# A nanobody against a peptidase S24/S26A/S26B/S26C domain-containing protein

The target is a peptidase S24/S26A/S26B/S26C domain-containing protein from Gammaproteobacteria.

Target sequence: MKVDIIASAPPVSPPCQALPVQLTAVPCGFPSPAEDFTDRNLDLNEHLIAHPSATYFVRASGRSLSGRGIHDGDLLIVDRSITPKDGAIVIAAINGELACKIFDLKNRQFLSDNPDFPPIPVPDELDVVIEGVVTHAVHYLEPR

Starting nanobody, numbered sequentially: EVQLVESGGGLVQAGGSLRLSCVASGIISSDSTLAWYRQPPGNERDWVATIGRFWKSYADSVKGRFTVSRDNAKNTLYLQMNSLEPEDTATYYCWDNNLDIWGQGTLVTVSS

Predicted complex (target, then binder):
Amino acid sequence: MKVDIIASAPPVSPPCQALPVQLTAVPCGFPSPAEDFTDRNLDLNEHLIAHPSATYFVRASGRSLSGRGIHDGDLLIVDRSITPKDGAIVIAAINGELACKIFDLKNRQFLSDNPDFPPIPVPDELDVVIEGVVTHAVHYLEPR
Amino acid sequence: EVQLVESGGGLVQAGGSLRLSCVASGIISSDSTLAWYRQPPGNERDWVATIGRFWKSYADSVKGRFTVSRDNAKNTLYLQMNSLEPEDTATYYCWDNNLDIWGQGTLVTVSS
């Protein structure tokens, strides 16, 4: 999956914009008894961005990771400072272009979730540069 | 018990280079994740670079100028710093993610 860098997170903490959050899950399928309550507010910057100075945003292009819930046009939140675990979704430069891939730490390779894109091995004796770990994908459901 | 000791800090003019070393007093696994952090005067400790088994990552502010490397036979982590800027002035710390231990730091001062 190809990605385009859109922006970087601010190097300093932005103003807090705490907004109400529903504490109980809202059913999407079968109806369930409603429970009304909210005791907390949520600031999305604080919730989604753990390390502002290491965080940047990319636009996803293509469908090779749709099985991981990443779709064409999604905004991806990427944190450079997070250590990629096995199976993490990462940004890496592949053939001189930034791409979003599944990091197969155990087998030294990059994977996609699409049979049209075979595994890309990391050659022995070479180190790859990881451009960050994808922590969140924002999928746009309403027209902008 | 493993201790980490940084060295190679000092005063350098802008545009110059330094190489930092971090030596472990015991054996560090080649699978260990090691990192460099820095703390500018009066500021919080910032992540600089990380090295794993076959991968590296860099803060945007140092990418292209700094190179992290390791010599597992010597239990040593390195940070090659080129094209230094006054904003790089900080105490540099090494960190072992697996053991959650820090070195005592080495001061780097970049003068304009």

All structures here were computer-generated, and all effects on binding were predicted from those models rather than measured.

## CDR2 and the target surface around F103

The first candidate carried W55S in the nanobody's CDR2, where the tryptophan lay against the target's T83, P84, F103 and I130. It ranked far worse than the starting design. The model could no longer place the nanobody reliably, so there were no new contacts to inspect. A tryptophan covers a broad nonpolar surface, and the small, polar serine probably left most of it bare.

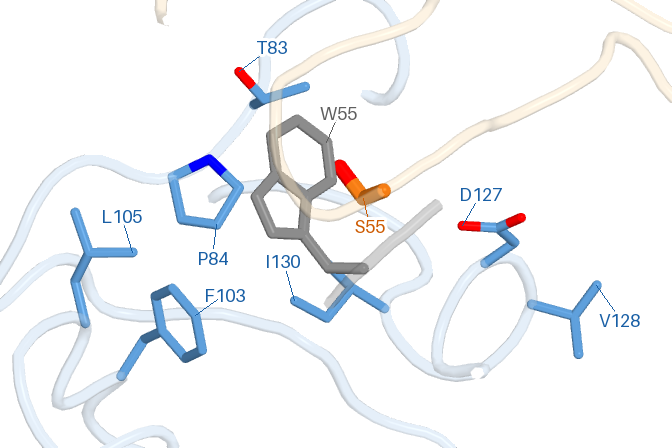
W55S near the target's T83, P84, F103 and I130, with the old side chain in gray, the new one in orange and target residues in blue. The close-ups each come from a single predicted structure, whose polar contacts are dashed; the text counts only contacts that most of the models share.

Next door, F54Q replaced a phenylalanine that nestled among the target's F103, L105, R108, V122 and V128, and whose backbone was hydrogen-bonded to that of V128. The result was a large predicted loss, again without a dependable binding pose. Glutamine can make the same backbone bond, which suggests that the missing ring was the problem: a polar amide is a poor partner for these mostly hydrophobic side chains.

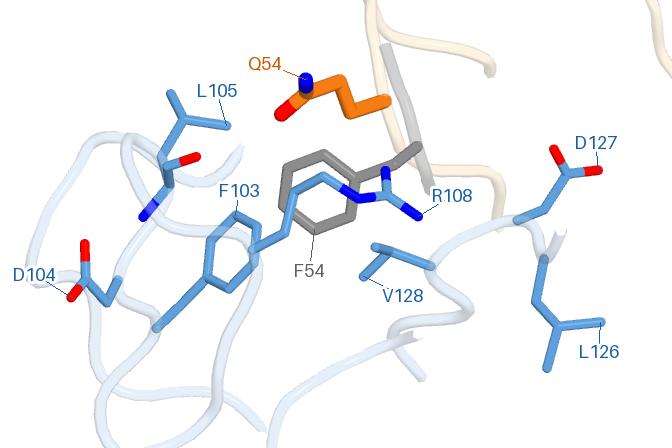
F54Q beside the target's F103, L105, R108 and V128.

S57R changed a CDR2 serine that only grazed the target's R80 and I130. This candidate was predicted to bind far worse, and its placement was uncertain. Arginine may have been too bulky here, or repelled by the target's R80. A residue that makes little contact is not necessarily free to grow.

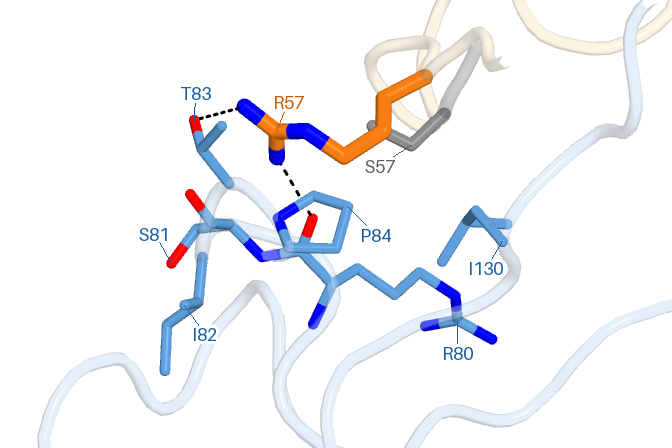
S57R with the target's R80, S81, T83 and I130.

F54H put a different ring where the starting phenylalanine met the target's F103, L105 and their neighbors. It was predicted to diminish binding sharply, and no convincing complex emerged. Histidine is aromatic but smaller and much more polar, so a flat ring alone was apparently not enough.

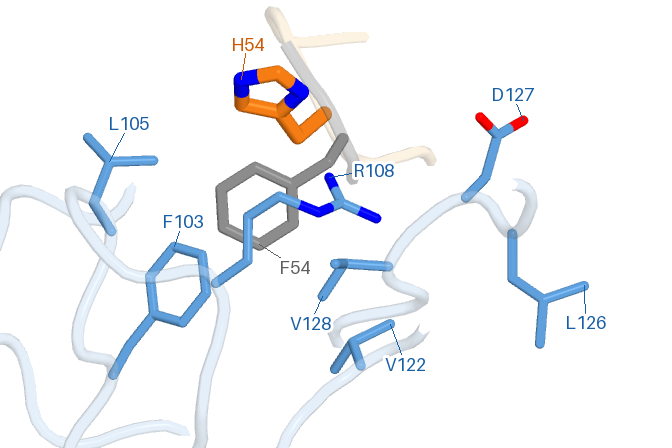
F54H among the target's F103, L105, R108, V122 and V128.

With F54T, the ring in that same hydrophobic patch gave way to a short, branched side chain. The candidate ranked far below the starting design and had no trustworthy pose. Threonine offers a methyl group, but probably lacks the reach to span the surface that phenylalanine covered.

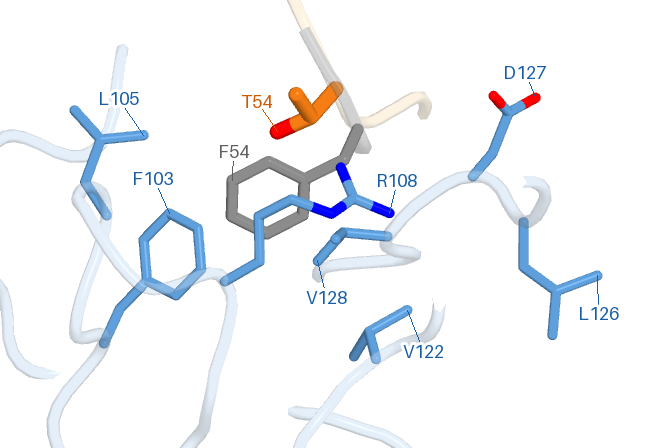
F54T facing the target's F103, L105, V122 and V128.

F54K substituted a long, positively charged side chain for the phenylalanine beside the target's V122, V128 and R108. It was expected to be a much weaker binder, and the model did not settle on an arrangement. Burying a charge among nonpolar groups is costly, and the target's positive R108 may have added to the penalty.

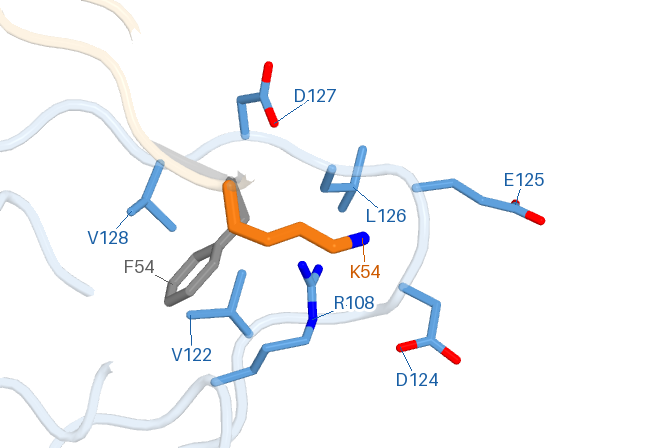
F54K laid onto the earlier design's pose, near the target's R108, V122, D127 and V128.

F54W enlarged the ring that rested on the target's F103, L105, R108, V122 and V128. This brought a predicted gain, and the candidate became the running best. The tryptophan touched the same residues and formed a hydrogen bond to the backbone of L105, although the backbone bond to V128 was not seen in this model. Indole likely suits the site because it combines a wide hydrophobic face with an NH that can donate a hydrogen bond.

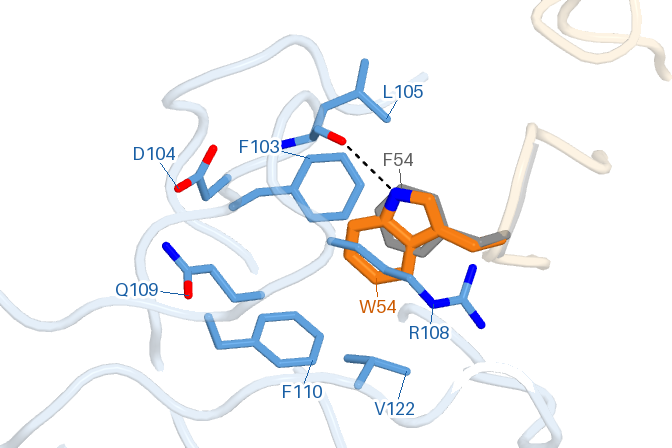
F54W against the target's F103, L105, R108 and V122.

W54Q/K56R/Y58R then altered three CDR2 residues of the new running best. W54 occupied the hydrophobic patch, K56 lay against the target's D127 and made backbone hydrogen bonds with V128 and I130, and Y58 covered the target's V129. The combination ranked far worse and could not be positioned with confidence. Glutamine at position 54 had already caused a large predicted loss alone, so it may have been sufficient here. The effects of the two arginines could not be separated out.

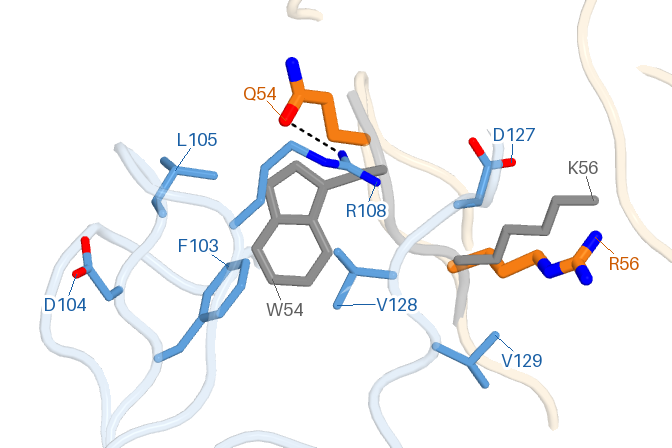
W54Q and K56R with the target's F103, L105, D127, V128 and V129.

## CDR1, CDR3 and the flanks of the CDR2 contact

In CDR1, T33K lengthened a residue that just brushed the target's T83. The mutation was predicted to diminish binding greatly. The lysine did make closer contact with T83, so the contacts do not explain the loss. One possibility is that a long, charged side chain was hard to accommodate at this edge of the interface.

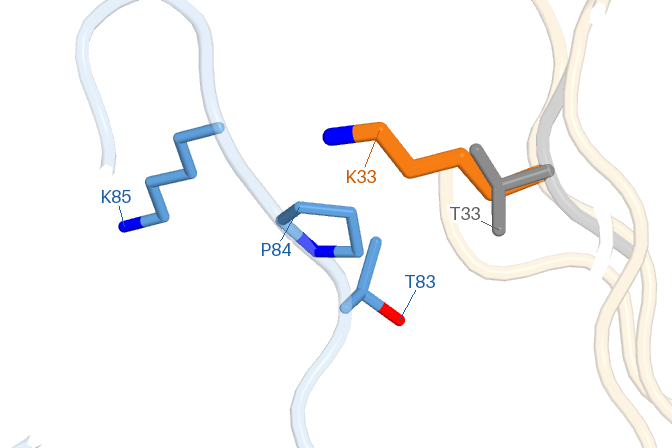
T33K near the target's T83, P84 and K85.

R53Y/Y58F/N97S combined mutations in CDR2 and CDR3. The nanobody's R53 had been hydrogen-bonded to the backbone of the target's L105, Y58 had rested on V129, and N97 had scarcely reached T83. The candidate ranked about level with the running best and was not kept. Y53 only skimmed the target's R108 and D127, F58 still covered V129, and S97 made no consistent contact. Neither the arginine's hydrogen bond nor the tyrosine hydroxyl at position 58 seemed essential, though opposing effects could have cancelled.

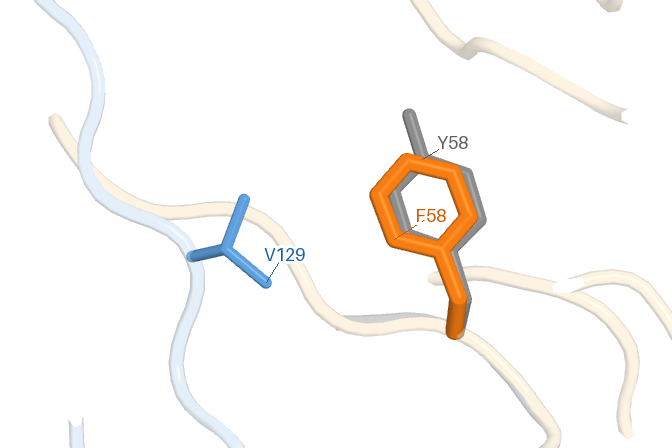
Y58F beside the target's V129.

T33A shortened the CDR1 threonine that lightly touched the target's T83. The candidate was predicted to bind better, so T33A joined F54W in the running best. Despite being smaller, alanine sat more snugly against T83. Removing the threonine's branch may have let the two surfaces settle together. Lysine had also contacted T83, so the difference between them probably lay in size or charge.

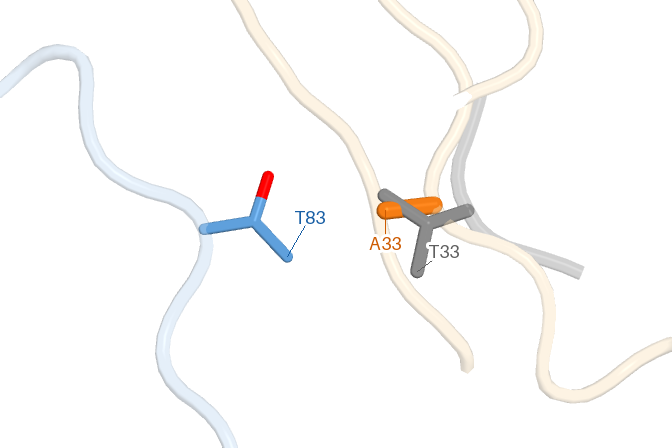
T33A next to the target's T83.

R53K exchanged one positive side chain for another. In the updated running best, the arginine made only glancing contact with the target's L105, K106 and D127. Predicted binding was essentially unchanged, and the mutation was not carried forward. The lysine kept only a faint contact with D127, consistent with a peripheral position that contributed little.

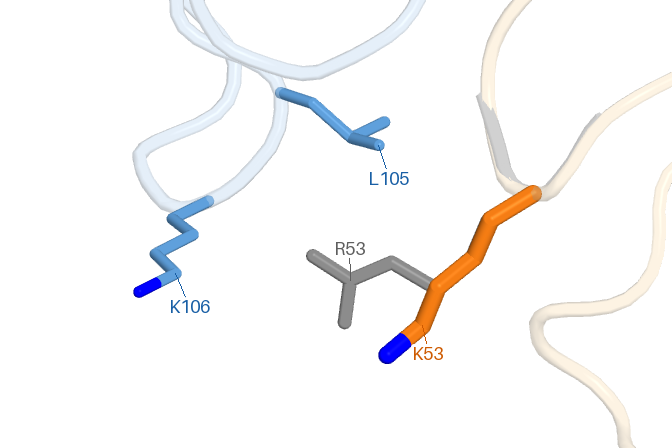
R53K near the target's L105 and K106.

## CDR2 and the target loop around T83

W54E/K56I/S57R changed the middle of CDR2. In the running best, W54 filled the hydrophobic patch and was hydrogen-bonded to the backbones of the target's L105 and V128. K56 lay along the target's D127, with backbone bonds to V128 and I130, while S57 grazed R80 and I130. A large predicted loss followed, with no reliable pose. Glutamate presumably suited the nonpolar patch as poorly as the other polar replacements, and S57R had already ranked far worse alone. The candidate therefore revealed little about K56I itself.

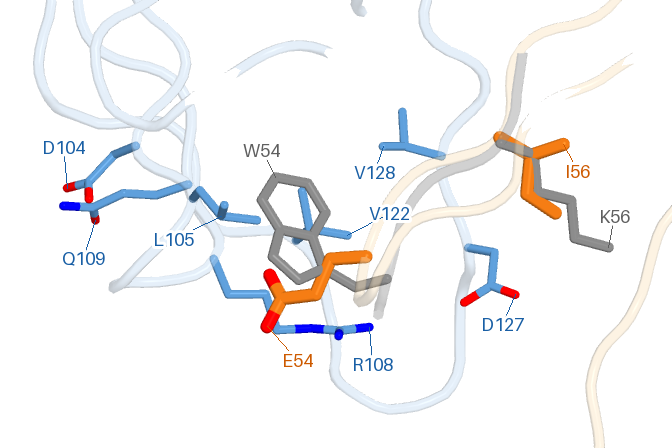
W54E and K56I laid onto the earlier design's pose, with the target's L105, R108, V122, D127 and V128.

R53T/Y58F/N97E replaced the arginine loosely touching the target's L105, K106 and D127, the tyrosine on V129, and the CDR3 asparagine at the fringe of T83. Together these mutations were predicted to boost binding, and all three entered the running best. T53 stayed in light contact with L105 and D127, and F58 remained on V129. E97 now lay against T83 and formed a hydrogen bond with it. Glutamate is longer than asparagine and a good acceptor, which makes this contact a plausible source of the gain, but no candidate tested N97E alone.

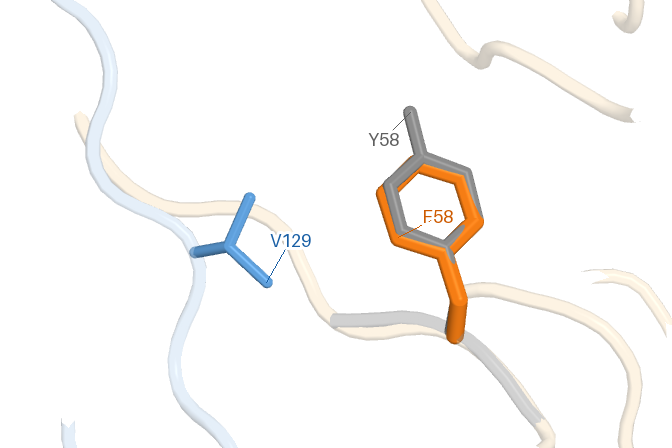
Y58F, one of this candidate's mutations, against the target's V129.

W55S was then made in this updated design, where the tryptophan still spanned the target's T83, P84, F103 and I130. The candidate was expected to be a weaker binder and was set aside. This time a pose could be examined, and serine retained contact only with F103. Elsewhere, the nanobody's E97 lost its packing against T83, while its A33 picked up contact with T83 and its W47 with the target's A54. The accumulated mutations may have held the complex together through a small shift, without making up for the missing ring.

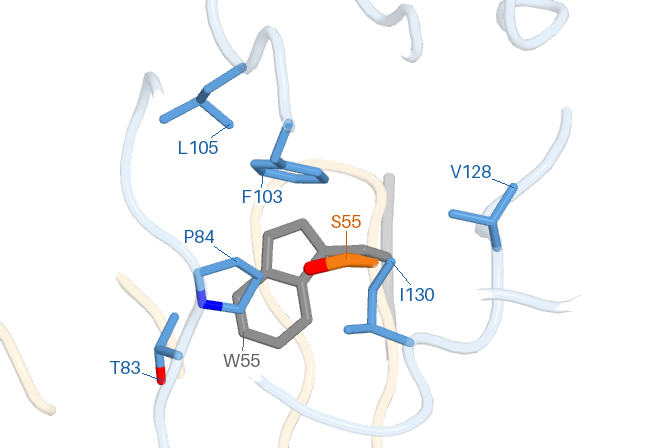
W55S with the target's T83, P84, F103 and I130.

## What the target wants from a binder

The best design overall carried T33A/R53T/F54W/Y58F/N97E. It ranked far better than the starting nanobody, and its interface was predicted with confidence.

Final sequence: EVQLVESGGGLVQAGGSLRLSCVASGIISSDSALAWYRQPPGNERDWVATIGTWWKSFADSVKGRFTVSRDNAKNTLYLQMNSLEPEDTATYYCWDENLDIWGQGTLVTVSS

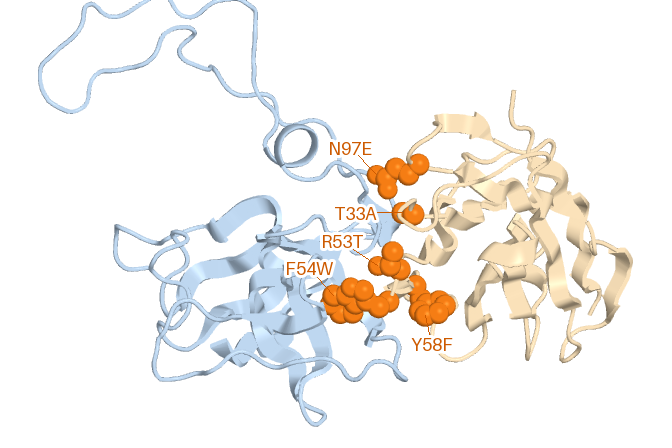
The whole final complex, with the target in pale blue, the nanobody in pale orange and the side chains that differ from the start as orange spheres.

Above all, the predictions favor two large aromatic residues side by side in CDR2. At nanobody position 54, tryptophan did best, covering the target's F103, L105, R108, V122 and V128 and hydrogen-bonding to the L105 backbone. At position 55, tryptophan covered the target's T83, P84, F103 and I130. The backbones of nanobody residues 54 and 56 paired with the target strand at V128 and I130, and either phenylalanine or tyrosine at position 58 covered V129.

Around this core, the predictions favor a small alanine at nanobody position 33 and, less certainly, a glutamate at 97, both near the target's T83. Position 53 appeared tolerant. The framework also took part, though it was never mutated: W47 lay against the target's R80 and S81, D60 formed a salt bridge with R80, and K63 formed one with E131 despite sitting near the like-charged R80.

The predictions argue against small, polar or charged replacements at nanobody position 54, against shrinking W55 to serine, and against long, positive side chains at positions 33 and 57, even though the original residues at those two positions hardly touched the target.